The target was the bacterial large ribosomal subunit protein uL18.

Target sequence: MVSKVSVTRRAGRVRRKLKAVATERPRLSVYRSSKHIYAQVIDDVKGHTLAAASSLDKDLREKLKTGADVDAAGVVGKLIAERAKKAGIDKVVFDRGPYIYHGRVKALADAAREGGLEF

Starting nanobody, numbered sequentially along the chain: QVQLVESGGGMVQPGGSLRLSCAASGFTFSSQAMSWVRRAPGKGPEWVSTIMEPFNMESYAESVEGRFTISRDNAKNTLYLQMNSLKPEDTALYYCAKGRGNYWDGYYDYWGQGTQVTVSS

The two are predicted to dock like this:
């Protein structure tokens, strides 16, 4: 079992680095549960969410068989990119939180890049 | 002045249901992300759920996903949390929160007084 200290230290280190950059760009933040994946673009200076998307989105529920797989993460990544662009956001800093850059998190990030977000 | 007043808490048996309400005033309710946060005995705040604009996007913590449903009624300036299949570990003081930042990181500008939910046999 990896200790709580190890996981906490990794997440904290990522966020300290991101906070320095986030004063210049909004932050693309990801939350992953066993059933769904969620994304938001946050202005950390003002504390506002500028765009959001998830596998629970009504526009996606009828299209997705599940919110738990790589395909759903890709669809959410494309959607967050579309919504961010409508909000005038082209450039973000990616915050994967405590998650390893792999699987669903990677699929979301890759799709967001393909949709036009730079990070 | 921002005010948030929670209600609907109570005692319920495991497996039961409750519906929490939060009456909001002092800001343009329909344009704000709104959250439920809870504090269990002896623990710090835990994010539960958020509903946000522009898309009324719902998000849920792992621990409540599939059991709780957040909703809002913009005509009544009211936020709701429907809690089904309640478990003893859901026992907590539930707060309605308005704020900035990352929901799963839990930074909020304004909180209500909270409403107590107790799940026990």
């Amino acid at each position: 079992m990896v200790s709580k200290v190890s996981v906490t230290r990794r997440a904290g280190r990522v966020r300290r680095k991101l906070k320095a950059v986030a004063t210049e760009r909004p932050r693309l933040s990801v939350y992953r549960s066993s059933k769904h994946i969620y994304a938001q673009v946050i202005d950390d200076v003002k504390g506002h969410t500028l765009a959001a998307a998830s596998s629970l989105d009504k526009d996606l529920r009828e299209k997705l068989k599940t919110g738990a797989d790589v395909d759903a993460a890709g669809v959410v990544g494309k959607l967050i990119a579309e919504r961010a662009k409508k909000a005038g956001i082209d450039k973000v800093v990616f915050d994967r939180g405590p998650y390893i850059y792999h699987g669903r998190v990677k699929a979301l990030a890759d799709a967001a890049r393909e949709g036009g977000l730079e990070f | 002045q921002v005010q948030l007043v929670e209600s609907g808490g109570g005692m319920v048996q495991p497996g039961g249901s409750l519906r929490l309400s939060c009456a909001a005033s002092g800001f343009t309710f329909s344009s704000q992300a709104m959250s439920w946060v809870r504090r269990a005995p002896g623990k710090g705040p835990e994010w539960v759920s958020t509903i946000m604009e522009p898309f009324n996007m719902e998000s849920y913590a792992e621990s409540v996903e599939g059991r709780f449903t957040i909703s809002r009624d913009n005509a009544k300036n009211t936020l709701y949390l429907q809690m089904n299949s309640l478990k003893p570990e859901d026992t907590a003081l539930y707060y309605c929160a308005k704020g900035r930042g990352n929901y799963w990181d839990g930074y909020y500008d304004y909180w209500g007084q909270g409403t107590q939910v107790t799940v026990s046999s």

All structures and binding outcomes were computed predictions, not measurements.

Trial 1 changed binder methionine 57 to lysine and tyrosine 103 to glutamine. Met57 (CDR2) had rested on target strand residues Ala52, Ala53 and Ser54, and Tyr103 (CDR3) on target Gln40. The predicted outcome was a large loss against the starting design, which remained the current lead. No reliable pose emerged; a charge may have suited the alanine-rich patch poorly.

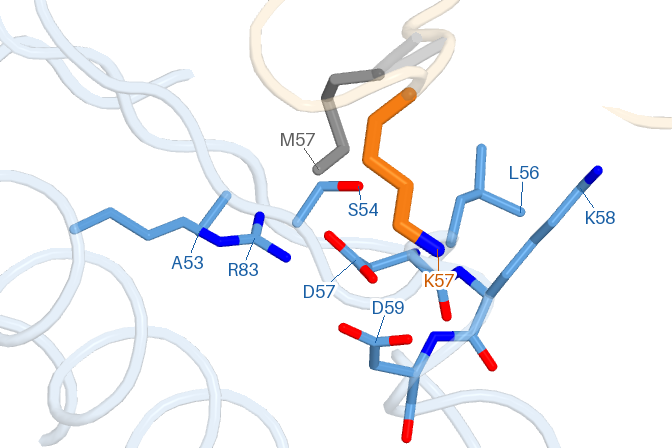
Methionine 57 to lysine, overlaid on the earlier pose near target Ala53 and Ser54, with the old side chain gray, the new orange and target residues blue. Only one of the repeated predictions is pictured each time, with dashes for its possible hydrogen bonds; the text counts only contacts that most of the models share.

Trial 2 changed methionine 52 to glycine (CDR2) and glycine 101 to aspartate (CDR3). Both original residues had grazed the target around Gln40 and Thr49. The pair was predicted to be strongly detrimental to binding. The variant could not be placed with confidence, but aspartate may have crowded a spot suited to glycine.

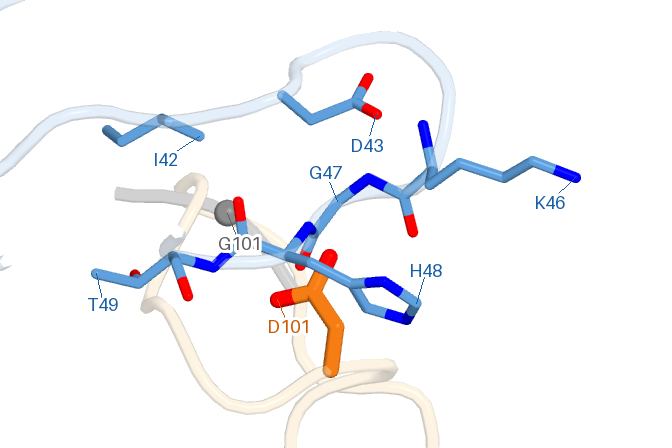
Glycine 101 to aspartate, overlaid on the earlier pose near target Ile42, Gly47 and Thr49.

Trial 3 changed methionine 52 to leucine and asparagine 102 to tryptophan. Asn102 (CDR3) had hydrogen-bonded to target Ser29 and touched Ile42. This binder was predicted to underperform the current lead by far. Its pose was uncertain, and tryptophan was possibly too bulky there.

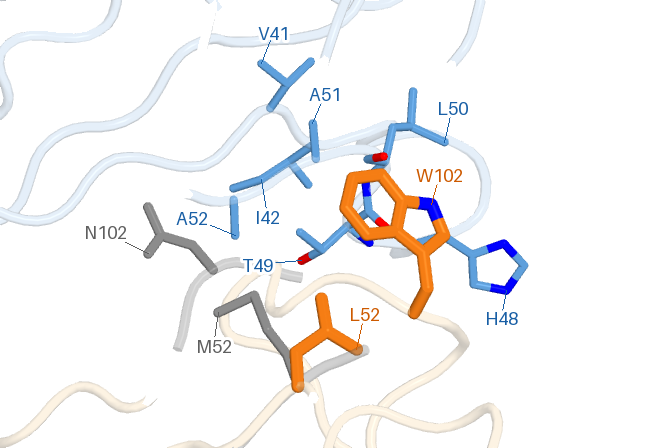
Asparagine 102 to tryptophan and methionine 52 to leucine, overlaid on the earlier pose near target Ile42 and Thr49.

Trial 4 changed serine 59 to threonine and asparagine 102 to aspartate. Ser59 (CDR2) had lain against target Tyr38, and Asn102 against target Ser29 and Ile42. Predicted binding deteriorated. With no dependable pose, contacts could not explain the cost of these conservative substitutions.

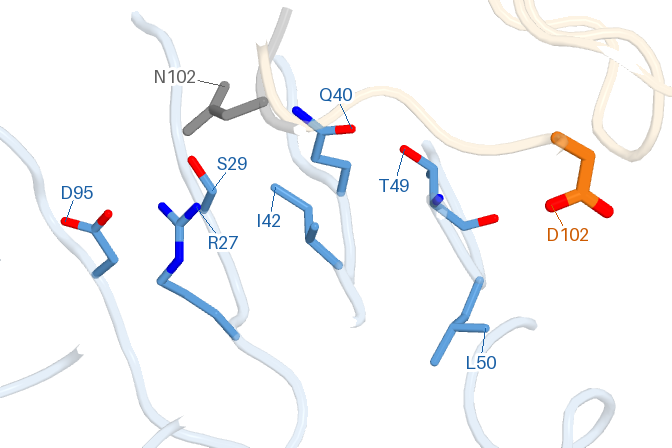
Asparagine 102 to aspartate, overlaid on the earlier pose near target Ser29 and Ile42.

Trial 5 changed phenylalanine 55 to aspartate and methionine 57 to phenylalanine. Phe55 (CDR2) had contacted Arg83 on a target helix, and Met57 the target's Ala52 to Ser54 stretch. The sequence was predicted to bind much more loosely. No pose was convincing; aspartate might have complemented the arginine's charge, but losing the ring perhaps mattered more.

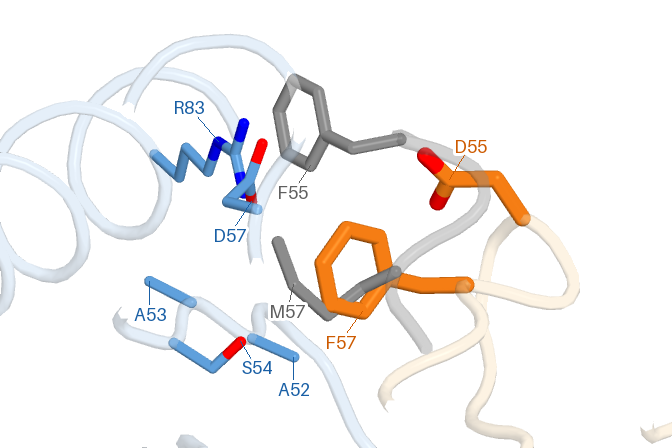
Methionine 57 to phenylalanine and phenylalanine 55 to aspartate, with target Ala52, Ser54 and Arg83.

Trial 6 changed glycine 99 to arginine and tryptophan 104 to glutamine, both in CDR3. Gly99 had made no persistent contact, whereas Trp104 had hydrogen-bonded to target Ser29 and also touched Val30, Tyr31, Tyr38 and Gln40. The substitutions made a far poorer predicted binder. Its placement was unresolved, and removing a broad aromatic surface was a plausible cause of the loss.

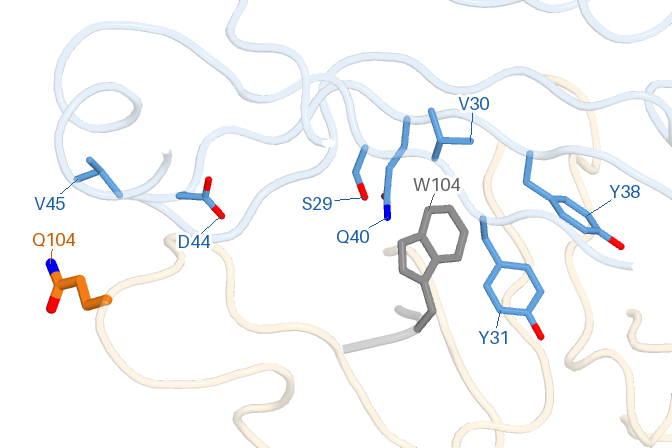
Tryptophan 104 to glutamine, overlaid on the earlier pose near target Ser29, Tyr31 and Tyr38.

Trial 7 changed glycine 99 to histidine and arginine 100 to aspartate. Of these CDR3 residues, only Arg100 had steadily touched the target, at Gly47. The computed outcome for target engagement was a loss. Without a reliable pose, neither reduced loop flexibility nor charge reversal could be singled out.

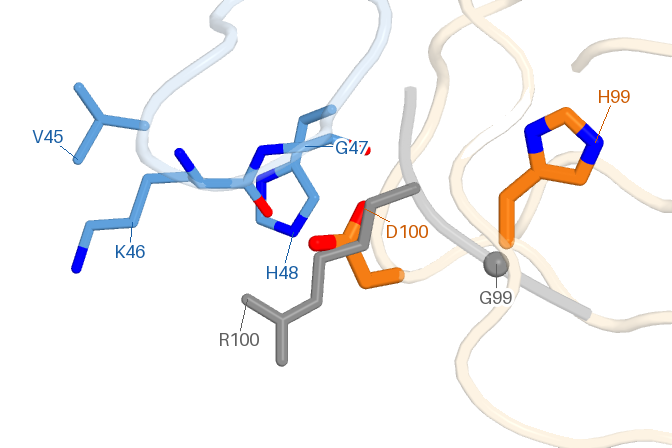
Arginine 100 to aspartate and glycine 99 to histidine, overlaid on the earlier pose near target Lys46 and Gly47.

Trial 8 changed methionine 52 to lysine and serine 59 to isoleucine. Met52 had brushed target Gln40, Thr49 and Ala52, and Ser59 had met target Tyr38. The pair was expected to harm binding greatly. The geometry was uncertain; a partly buried charge or crowding by isoleucine may have contributed.

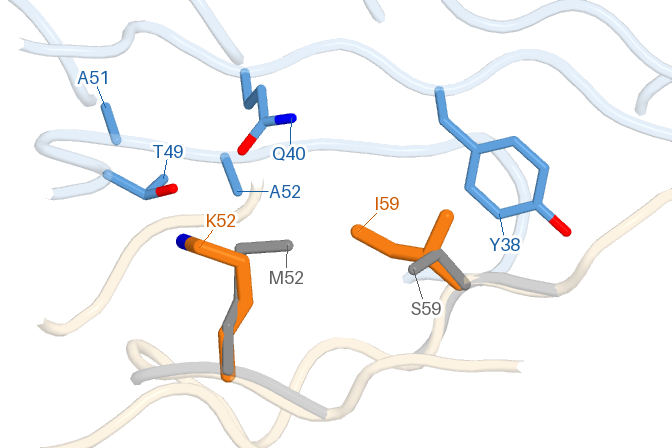
Methionine 52 to lysine and serine 59 to isoleucine, overlaid on the earlier pose near target Tyr38 and Thr49.

Trial 9 changed phenylalanine 55 to leucine and tryptophan 104 to serine. The original rings had met target Arg83 and the surface around target Tyr31, respectively. This binder fell far short of the current lead in predicted binding. No credible pose was found, perhaps because both aromatic contacts were gone.

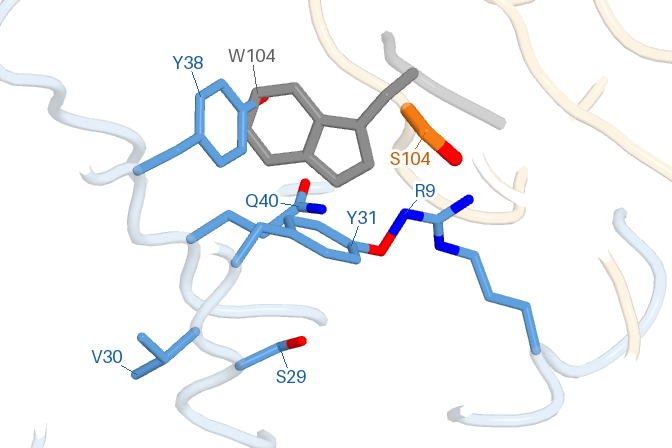
Tryptophan 104 to serine, with target Ser29, Tyr31 and Tyr38.

Trial 10 changed methionine 52 to valine and arginine 100 to tryptophan. Met52 had skimmed target Gln40, Thr49 and Ala52, while Arg100 had rested on target Gly47. Predicted binding improved, and the variant became the current lead. In a shifted pose, Val52 packed against target Thr49 and Ala52, and Trp100 against target Ile42. Binder Tyr60 gained a backbone hydrogen bond to target Tyr31, while Asn102 and Trp104 lost their bonds to target Ser29. Closer nonpolar packing probably helped, although neither substitution was tested alone.

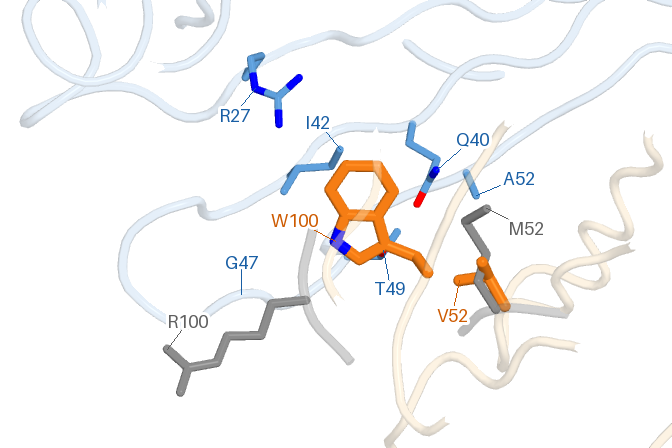
Arginine 100 to tryptophan and methionine 52 to valine near target Ile42, Thr49 and Ala52, with the old binder overlaid on the new pose.

Trial 11 changed serine 59 to aspartate and tyrosine 107 to tryptophan. Ser59 had contacted target Tyr38, and Tyr107 (CDR3) target Gly47. The sequence was modelled as binding far more loosely than the current lead. It had no dependable pose; charge beside an aromatic ring or extra bulk may have interfered.

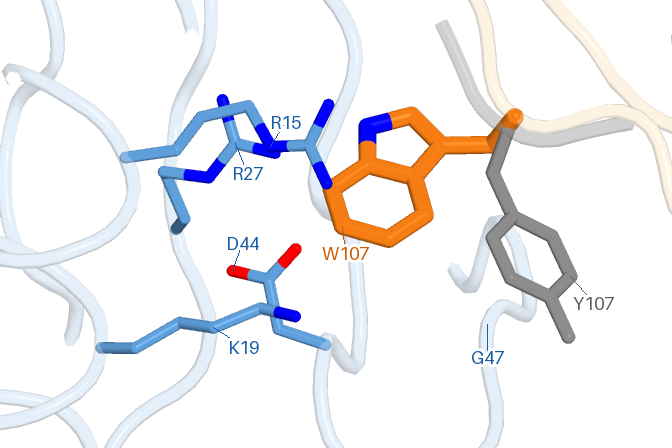
Tyrosine 107 to tryptophan, overlaid on the earlier pose near target Arg15 and Gly47.

Trial 12 changed phenylalanine 55 to valine and glutamate 58 to tyrosine in CDR2. Phe55 had covered target Leu50, Ala51, Ala52 and Arg83, while Glu58 had hardly reached target Tyr38, Ser54 and Leu56. The substitutions made a poorer predicted binder. The pose moved, Tyr58 stayed peripheral, and Val55 retained only target Ala52 and Arg83, suggesting that valine was too small for the patch.

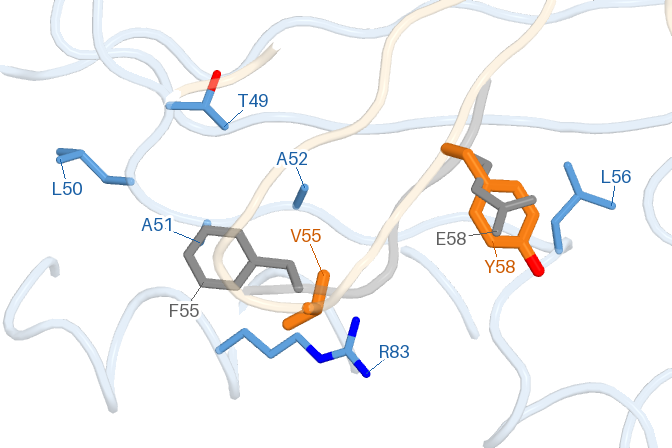
Phenylalanine 55 to valine and glutamate 58 to tyrosine, with target Leu50, Ala52 and Arg83.

Trial 13 changed alanine 33 to lysine (CDR1) and asparagine 56 to aspartate (CDR2). Neither had held a steady target contact. The predicted outcome was a loss. Lys33 only grazed target Gln40 and Thr49, and Asp56 remained unengaged. As the pose shifted, Trp100 traded target Ile42 for Gly47, Val52 lost target Ala52, and Met57 lost target Gln40, so the harm may have been indirect.

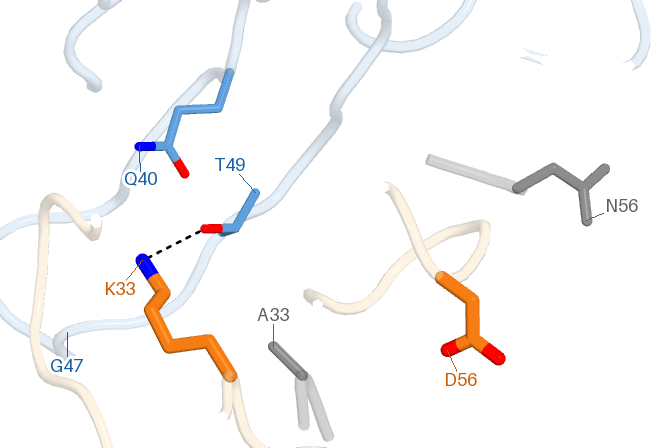
Alanine 33 to lysine and asparagine 56 to aspartate, with target Gln40, Gly47 and Thr49.

Trial 14 changed tryptophan 104 to phenylalanine and aspartate 105 to phenylalanine. In the current lead, Trp104 lay against target Asp95, Gly97 and Pro98, and Asp105 formed a salt bridge with target Arg27, near the like-charged target Asp95. The pair was predicted to be detrimental. In an altered pose, Phe104 met target Pro98 and Tyr99, and Phe105 met target Arg27. This packing probably did not compensate for the salt bridge.

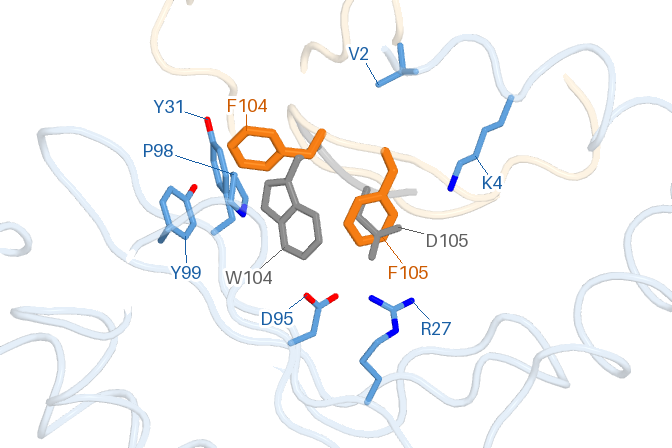
Tryptophan 104 and aspartate 105 to phenylalanine near target Arg27 and Pro98, with the old binder overlaid on the new pose.

Trial 15 changed serine 59 to tyrosine and tryptophan 104 to isoleucine. The original residues had touched target Tyr38 and the target's Pro98 loop, respectively. This binder was predicted to underperform the current lead. Tyr59 contacted target Tyr38 and Gln40 and hydrogen-bonded to the Ala39 backbone, but Ile104 kept only target Pro98. The pose shifted, separating Val52 from target Ala52 and Tyr60 from target Leu56. The lost packing apparently outweighed the new bond.

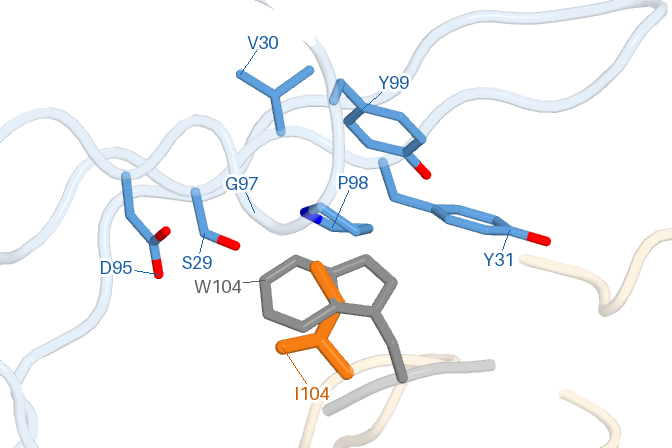
Tryptophan 104 to isoleucine, with target Asp95, Gly97 and Pro98.

Trial 16 changed methionine 57 to tyrosine and tryptophan 104 to phenylalanine. Met57 had spanned target Tyr38, Gln40 and Ala52 to Ser54, and Trp104 the target's Pro98 loop. Predicted binding improved greatly, making this the current lead. The pose adjusted, Tyr57 kept methionine's partners, and Phe104 met target Arg15, Tyr31, Pro98 and Tyr99. Gly101 gained a backbone hydrogen bond to target Gln40, Asn102 regained its bond to target Ser29, and Asp105 no longer sat near target Asp95. Both rings may have fitted better, though trial 14 showed that Phe104 did not guarantee a gain.

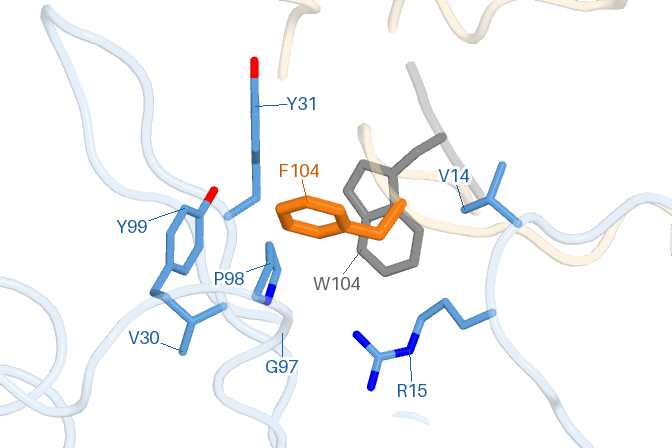
Tryptophan 104 to phenylalanine, with target Arg15, Tyr31, Pro98 and Tyr99.

Trial 17 changed asparagine 102 to threonine and tyrosine 103 to proline. Asn102 had hydrogen-bonded to target Ser29, and Tyr103 had rested on target Tyr31. The sequence was predicted to bind more tightly and became the current lead. After a pose shift, Thr102 only brushed target Ser29 and Gln40, while Pro103 retained target Tyr31. The contacts did not explain the gain; proline may have stiffened CDR3 favorably.

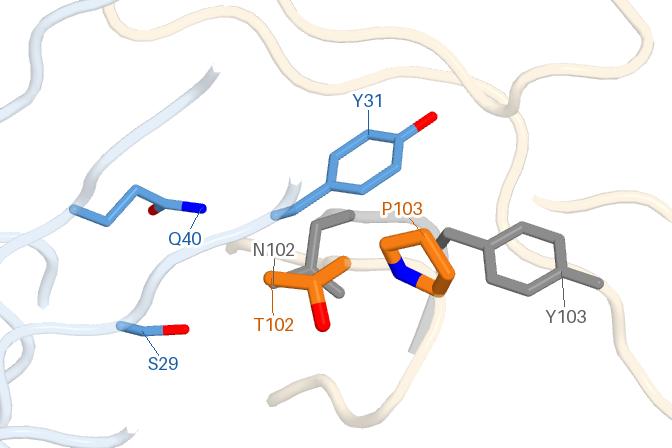
Asparagine 102 to threonine and tyrosine 103 to proline, with target Ser29, Tyr31 and Gln40.

The trial 17 variant was best overall, ranking far above the start with a confidently predicted interface. It carried Val52, Tyr57, Trp100, Thr102, Pro103 and Phe104.

Final sequence: QVQLVESGGGMVQPGGSLRLSCAASGFTFSSQAMSWVRRAPGKGPEWVSTIVEPFNYESYAESVEGRFTISRDNAKNTLYLQMNSLKPEDTALYYCAKGWGTPFDGYYDYWGQGTQVTVSS

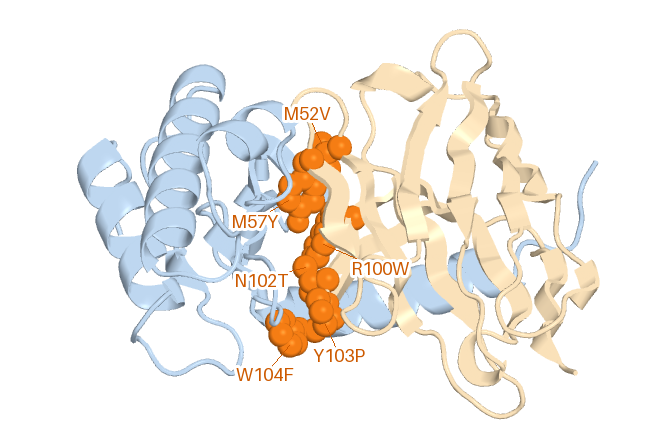
The final complex, with the target pale blue, the binder pale orange and side chains differing from the start as orange spheres.

Because substitutions came in pairs, individual preferences remained inferences. In CDR2, the predictions favored Phe55 against target Leu50 to Ala52 and Arg83, Tyr57 across target Tyr38, Gln40 and Ala52 to Ser54, compact Val52 on target Thr49, and small Ser59 beside target Tyr38. In CDR3, they favored aromatic Trp100 on target Ile42, Gly101 bonded to target Gln40, Pro103 and Phe104 around target Tyr31, acidic Asp105 opposite target Arg27, and Tyr107 against target Arg15 and Gly47. The unvaried framework also contributed: Trp47 and Tyr60 met target Tyr31, while Glu62 and Glu65 hydrogen-bonded to target Ser34 and Ser33, respectively. The predictions disfavored variants that removed the aromatic ring at binder position 55 or 104, introduced charge at 52, 57 or 101, enlarged Ser59, or gave up the Asp105 salt bridge.